User: How can a nanobody grip a site made mostly of greasy side chains and rings, with few polar groups to pair with? The target is a YafO family toxin from a Pseudomonas type II toxin-antitoxin system.

Target: MLPPYFGREAAYVRPQAAINAGLMHIHIAIPPTVFPEHRPQYDRTCPMGDPNGDAALVYTQGLYEEDRYSLIALLHPDAHARARRREIMDYLARVASRFRDKY

Starting nanobody: QVQLAESGGGLVQPGGSLRLSCSASGGTSSILLMGWYRQAPGKQRELVASIIMFKFGNTNYADSVKGRFTISRDNVEKRVYLEMNNLKPEDTAVYYCNALTLVGNYWGQGTQVTVSS

Structure prediction before any mutation:
């Protein structure tokens, strides 16, 4: 079970390179921001409007070994804005693709 | 489990400088982010500065300390520093080290910083 400061897992849906590389993220509530304690992880949505209260842990799952994962980066502060920058996401997608070529 | 030990607090006059240090021990390979928070009497604990301990070491600062405080890290020893310059009475607080990890969120016991004539 993940700690209560982990939010819902989701795939990145842009750019196409991130989709092709299976790039995933999970938001982390940065103190003092918290997710409501009684909510299960799948219902913990990203806090909006505070760039300091949010981070995104970027990862990918293996293509051939589905129980293997790679932690790629932590986007912070302003995780949403950073994920809109093409150069950042293309780089992360290349890292993810190299992992998935092997695993 | 991660244990955090702070040092470097004290009494200083306005305009002065202090350097805080925090060392992490235990399960330190799971640390994603380390940082400093502060709490003045009767106030909520607030972020001062943080630094990513995972991959690149991007930093983040509260607006009230930008240009005066600098966070830095020793990622080999899992230690972080807060260089505090041009200190003001409103910086008076207990400063807490924090480590956010894959498995838990850990806090130090705090170190007092007092800025007074």
């Amino acid at each position: 079970m993940l700690p209560p400061y982990f939010g819902r897992e989701a795939a990145y849906v842009r750019p196409q390179a991130a989709i092709n590389a299976g790039l995933m993220h999970i938001h982390i509530a940065i103190p003092p921001t918290v997710f409501p304690e009684h909510r299960p992880q799948y219902d913990r949505t990203c806090p909006m409007g505070d760039p300091n209260g949010d981070a995104a842990l970027v990862y990918t799952q293996g293509l051939y070994e589905e129980d293997r994962y790679s932690l790629i980066a932590l986007l912070h502060p302003d995780a949403h804005a950073r994920a809109r920058r093409r150069e950042i996401m293309d780089y992360l997608a290349r890292v993810a693709s190299r992992f998935r070529d092997k695993y | 489990q991660v244990q955090l030990a702070e040092s470097g607090g004290g009494l200083v006059q306005p305009g002065g400088s202090l350097r805080l240090s925090c060392s992490a021990s235990g399960g330190t390979s799971s640390i994603l982010l380390m940082g400093w928070y502060r709490q003045a009497p009767g106030k909520q604990r607030e972020l001062v500065a943080s630094i990513i301990m995972f991959k690149f070491g991007n930093t983040n600062y509260a607006d009230s300390v930008k240009g005066r405080f600098t966070i830095s890290r020793d990622n080999v020893e899992k230690r972080v520093y807060l260089e505090m310059n041009n200190l003001k009475p409103e910086d008076t607080a207990v400063y807490y080290c924090n480590a956010l990890t894959l498995v838990g969120n850990y806090w130090g016991q705090g170190t007092q910083v007092t800025v007074s004539s």

Advisor: It has to fit nonpolar shapes together while satisfying the polar groups it buries. At the start, the binder's CDR1 and CDR2 meet the target strand from L71 to L74, CDR3 reaches target Y5, and the framework touches target P31, N52 and P77. Numbering is sequential along each chain, not an antibody scheme. Every structure and every shift in binding here is computed, and none is confirmed by measurement.

User: What does L102->I in the binder's CDR3 do?

Advisor: Predicted affinity falls sharply. L102 rests against target L71, whereas the isoleucine variant has no reliable modelled placement. Both are equally large and nonpolar, so shape probably matters here. The starting design remains the running best.

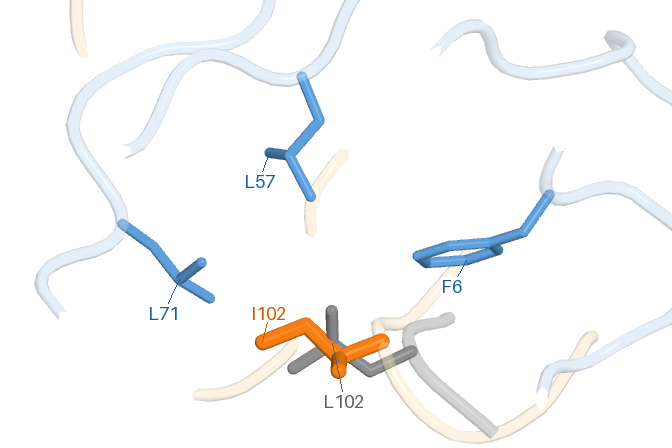
L102->I near target F6, L57 and L71, with the old side chain gray, the new one orange and target residues blue. The close-ups each come from a single predicted structure, whose polar contacts are dashed; some don't hold up in repeat predictions, and the text doesn't count them.

User: And F54->I, in CDR2?

Advisor: Predicted binding is improved, and the edit carries forward. The phenylalanine lies across target L71, I72 and A73; isoleucine meets A73 and L74 instead, while binder L32 gains target L57. The smaller side chain may let neighbouring loops settle closer.

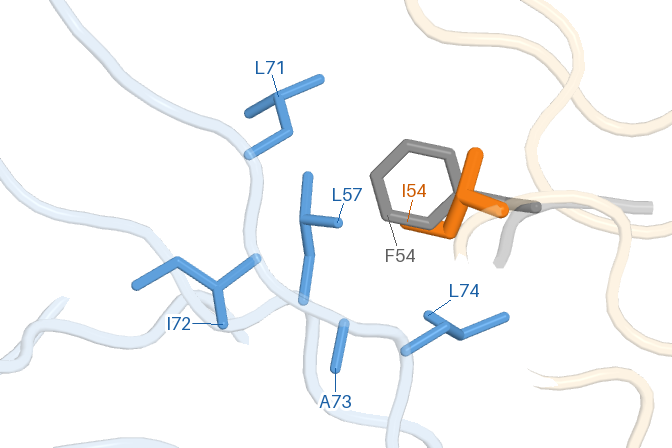
F54->I beside target L57 and L71 through L74.

User: What about L33->P + I52->L + T101->V + V103->F?

Advisor: The set is predicted to be strongly deleterious. In the running best, binder L33 and I52 both touch target L74 and H76, T101's backbone hydrogen-bonds to target Y5, and V103 grazes the target. The variant cannot be placed confidently, so the cause stays open.

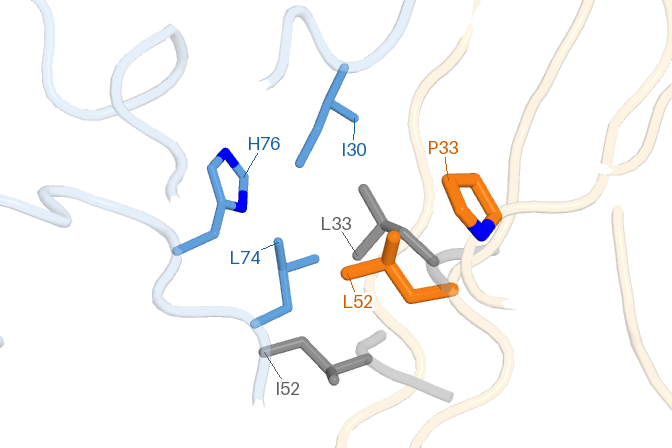
L33->P and I52->L near target I30, L74 and H76.

User: How does F56->L + N105->L fare?

Advisor: It comes out ahead in the prediction and becomes the running best. Position 56 keeps target Y91. Leucine at 105 keeps target Y5 and adds P31, and binder L100 picks up target I28. A nonpolar side chain plausibly suits those rings, though neither edit is isolated.

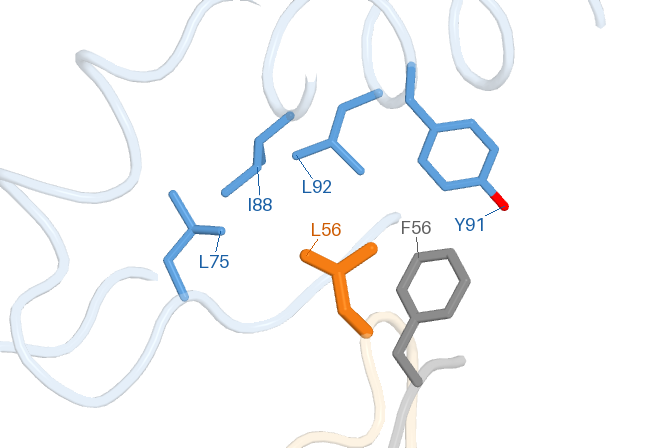
F56->L near target L75, I88, Y91 and L92.

User: What does S50->T do in CDR2?

Advisor: Predicted binding is essentially unchanged, so the running best stands. Either side chain only brushes target H76. Binder N60 gains contact with that histidine, without evident benefit.

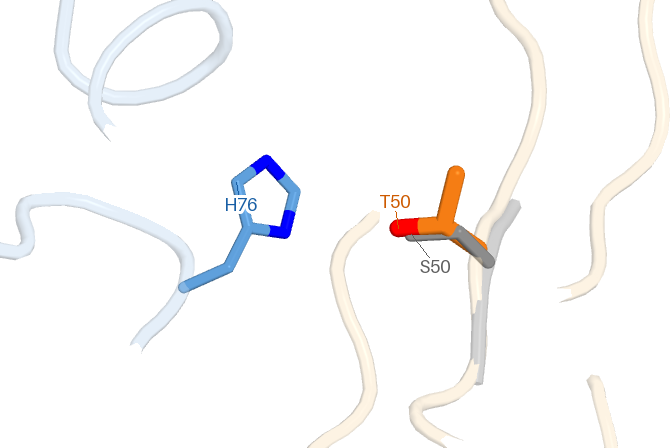
S50->T beside target H76.

User: What happens with I54->G + L56->N + N58->S + L105->F?

Advisor: Predicted affinity falls steeply, and the binder docks differently. G54 loses its hold on target A73 and L74. N56 trades target Y91 for a hydrogen bond to L71's backbone, S58 bonds to the backbone of target I72 instead of H76, and F105 swaps target Y5 for I30. The new polar contacts apparently cannot replace the lost packing.

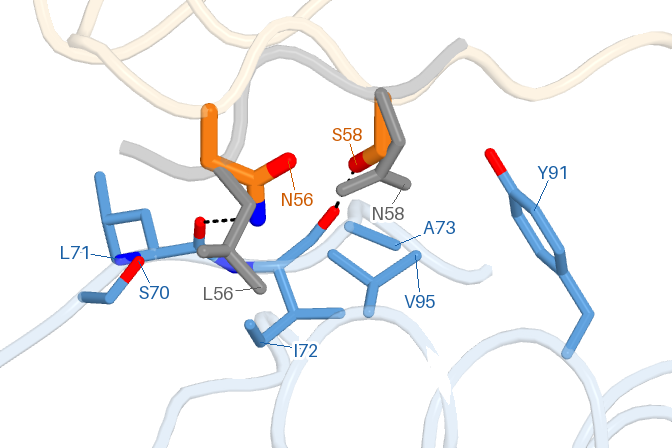
L56->N and N58->S near target L71, I72 and Y91, with the old binder laid onto the new pose.

User: And L33->I + S50->Q + G104->F + L105->Y?

Advisor: This comes out far behind in the prediction. Positions 33, 104 and 105 keep their partners, Q50 gains a hydrogen bond to target H76, and binder L100 adds target I30. These contacts do not explain the loss.

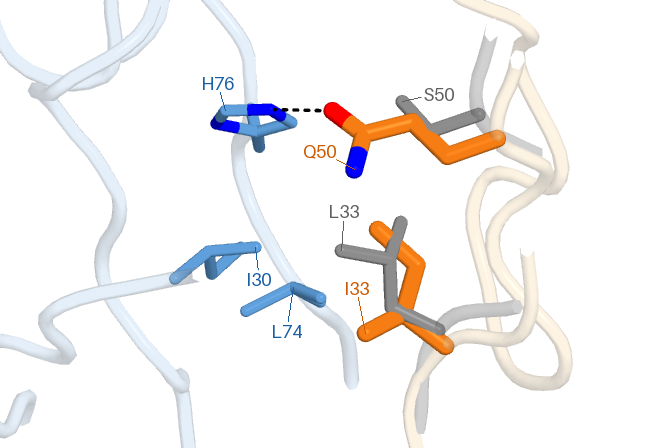
L33->I and S50->Q near target I30, L74 and H76.

User: What about I52->W + N58->H?

Advisor: Predicted binding is greatly reduced, with no trustworthy model of the complex. Beforehand, binder I52 sits against target L74 and H76, and N58 hydrogen-bonds to H76's backbone. Two added rings may crowd that spot.

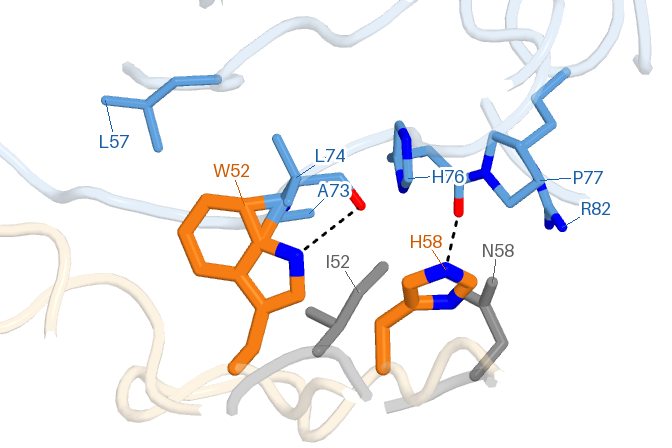
I52->W and N58->H near target L74, H76 and P77.

User: How about I52->L + T101->P?

Advisor: The pair is predicted to be highly deleterious, and its docking is uncertain. Leucine reshapes the side chain facing target L74 and H76. Proline restricts the backbone and removes its NH where T101 bonds to target Y5. Either could be responsible.

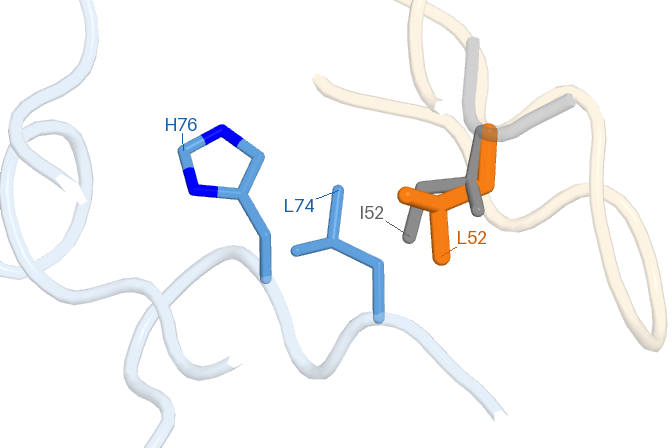
I52->L near target L74 and H76, with the variant laid onto the earlier design's pose.

User: What does S50->T + K55->G + N58->G + L100->T give?

Advisor: Predicted affinity rises, making this the running best. T50 now sits firmly against target H76, but other contacts shrink. G55 only skims target I72, giving up lysine's contacts with A73 and Y91 and its backbone bond to L74. G58 loses the bond to target H76, and T100 keeps target Y5 but not I28. The glycines may relieve loop strain; the contacts alone do not explain the gain.

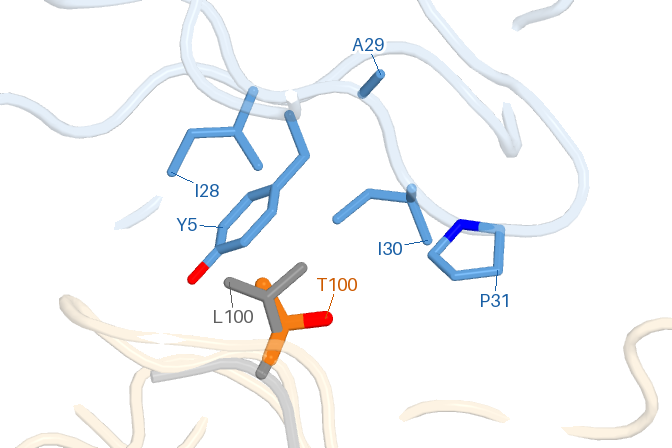
L100->T near target Y5, I28 and P31.

User: And L56->F + L105->F?

Advisor: Predicted affinity drops a long way. F56 still meets target Y91, and F105 still meets target Y5 and P31, but binder T100 loses Y5. A ring at 105 might displace its neighbour, though the pair cannot be separated.

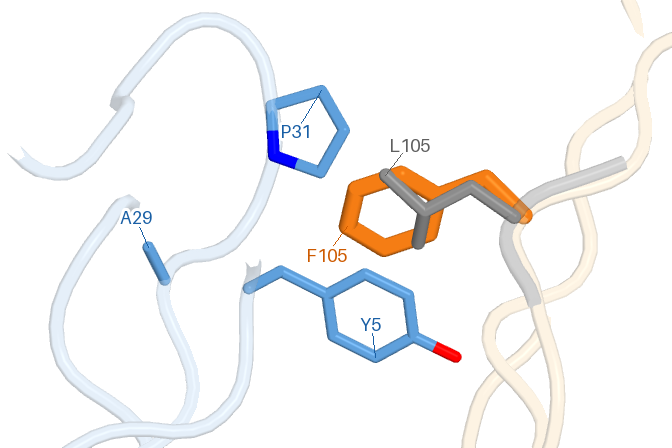
L105->F near target Y5, A29 and P31.

User: What about L33->V + T50->S?

Advisor: Predicted binding is much reduced. The shorter V33 keeps target I30 but loses L74, and S50 loosens against target H76 as binder N60 moves in. Since serine and threonine perform alike at 50 in an earlier round, valine is the likelier cause, though the background differs.

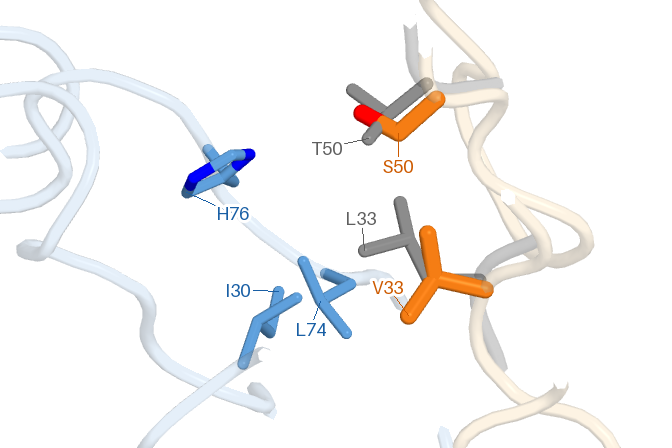
L33->V and T50->S near target I30, L74 and H76.

User: How does L32->V + T50->N + I54->L + G104->A do?

Advisor: It lands well behind in the prediction. V32 slackens against target L57, and L54 shifts from target L74 toward L71 and I72, resembling the starting phenylalanine. N50 hydrogen-bonds to target H76, A104 keeps its backbone bond to target Y5, and binder L47 gains target N52. Poorer nonpolar fit may outweigh the additions.

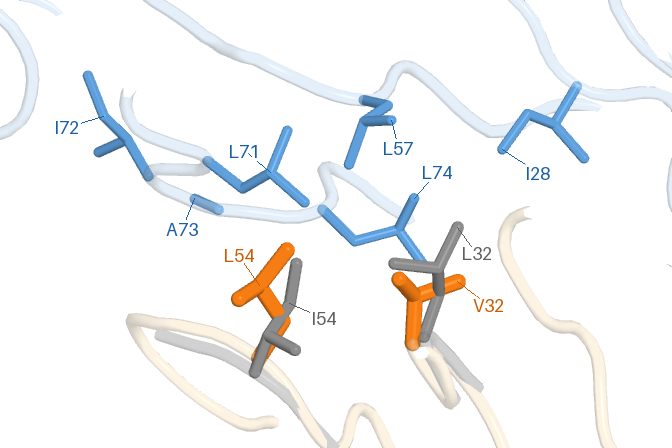
I54->L and L32->V near target L57 and L71 through L74.

User: And L33->D, in CDR1?

Advisor: It is predicted to be severely deleterious, leaving no dependable pose. L33 lies against target I30 and L74. A carboxylate there would probably shed water without finding a polar partner.

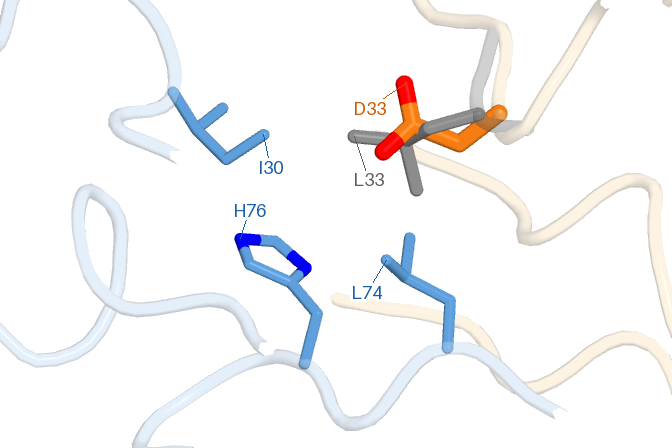
L33->D near target I30, L74 and H76, with the variant laid onto the earlier design's pose.

User: What does L102->F do?

Advisor: Predicted affinity falls. The ring still touches target L71, as leucine does. Together with the isoleucine result, this suggests the spot prefers leucine's particular shape.

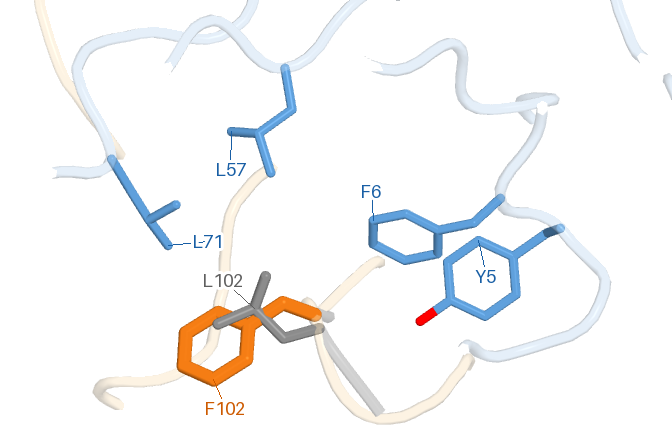
L102->F near target Y5, F6, L57 and L71.

User: What about G55->L + L56->F + V103->M + L105->I?

Advisor: Predicted binding is reduced. L55 reaches target I72, A73 and V95, and F56 adds target L92, while positions 103 and 105 keep their contacts. The wider contact does not explain the decline, though losing glycine's flexibility might contribute.

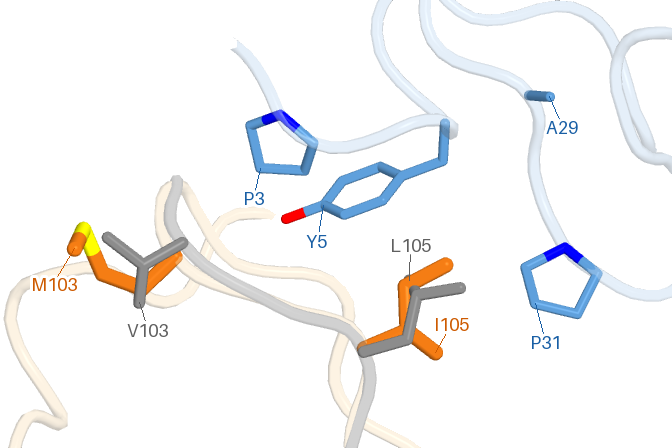
L105->I and V103->M near target P3, Y5 and P31.

User: And G55->E + N98->D?

Advisor: These come out behind in the prediction. E55 touches target A73 and forms a backbone bond with L74; position 98 grazes target P31 either way. Binder L33 gains target H76, L47 gains target N52, and T50 exchanges packing for a hydrogen bond to H76. Placing charges near nonpolar surface may cost more than these contacts return.

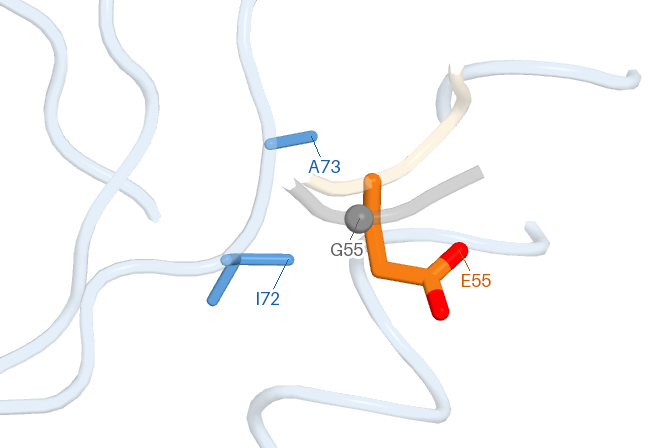
G55->E beside target I72 and A73.

User: How does L56->M + T101->V fare?

Advisor: Predicted affinity falls markedly. M56 keeps target Y91, and V101 keeps the backbone bond to target Y5, so the contacts offer no explanation. Threonine's hydroxyl might support the loop, but methionine could also be the cause.

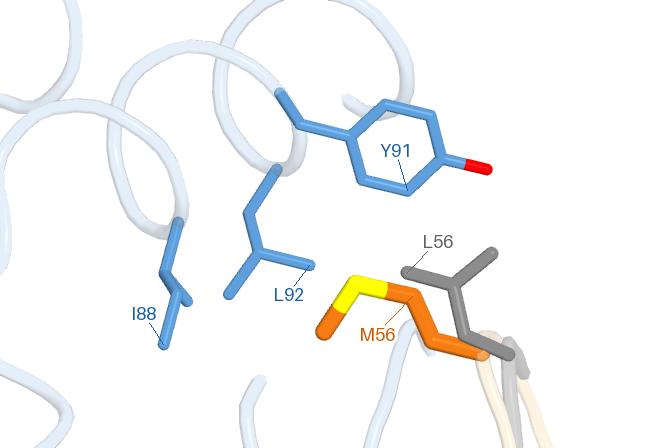
L56->M near target I88, Y91 and L92.

User: And L56->I?

Advisor: It is predicted to be about neutral, and leucine stays. Both touch target Y91, suggesting this position tolerates either branching pattern.

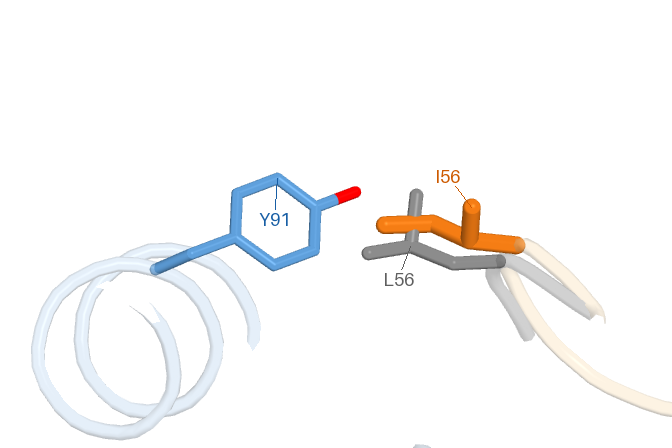
L56->I beside target Y91.

User: Which design is best overall?

Advisor: The one carrying S50->T + F54->I + K55->G + F56->L + N58->G + L100->T + N105->L. Its predicted binding is greatly improved over the start, and its interface is modelled with confidence.

Final nanobody: QVQLAESGGGLVQPGGSLRLSCSASGGTSSILLMGWYRQAPGKQRELVATIIMIGLGGTNYADSVKGRFTISRDNVEKRVYLEMNNLKPEDTAVYYCNATTLVGLYWGQGTQVTVSS

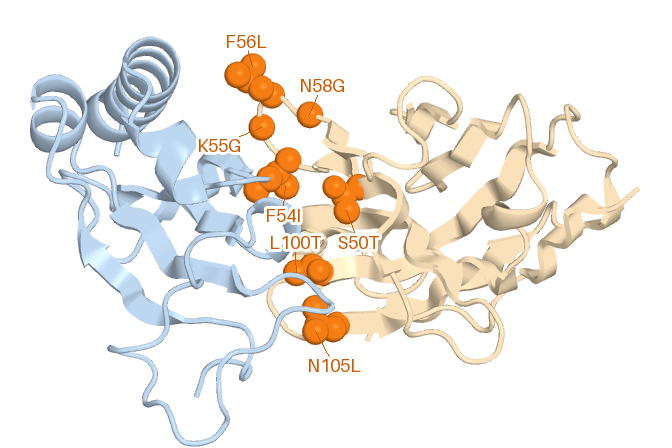
The final complex, with the target pale blue, the binder pale orange and side chains that differ from the start as orange spheres.

User: What does this target want from a binder?

Advisor: The predictions favor well-fitted aliphatic side chains: binder L33 against target I30 and L74, I54 against A73 and L74, and L102 against L71. Single edits support those choices, while leucine or isoleucine serves at 56 against target Y91. With less direct evidence, they favor binder L32 at target L57, I52 at L74 and H76, and L105 at Y5 and P31, along with threonines at 50 and 100 and glycines at 55 and 58.

The best design also retains hydrogen bonds from the backbones of binder T101 and G104 to target Y5, from binder Y37 to target P31's backbone, and from binder N60 to target N52, with binder W107 against target P31.

The predictions argue against aspartate at 33 and against isoleucine or phenylalanine at 102. Prolines at 33 or 101, rings at 105 and replacements of I52 fare poorly too, though only in combinations. Extra contacts or hydrogen bonds are not enough on their own to expect tighter binding.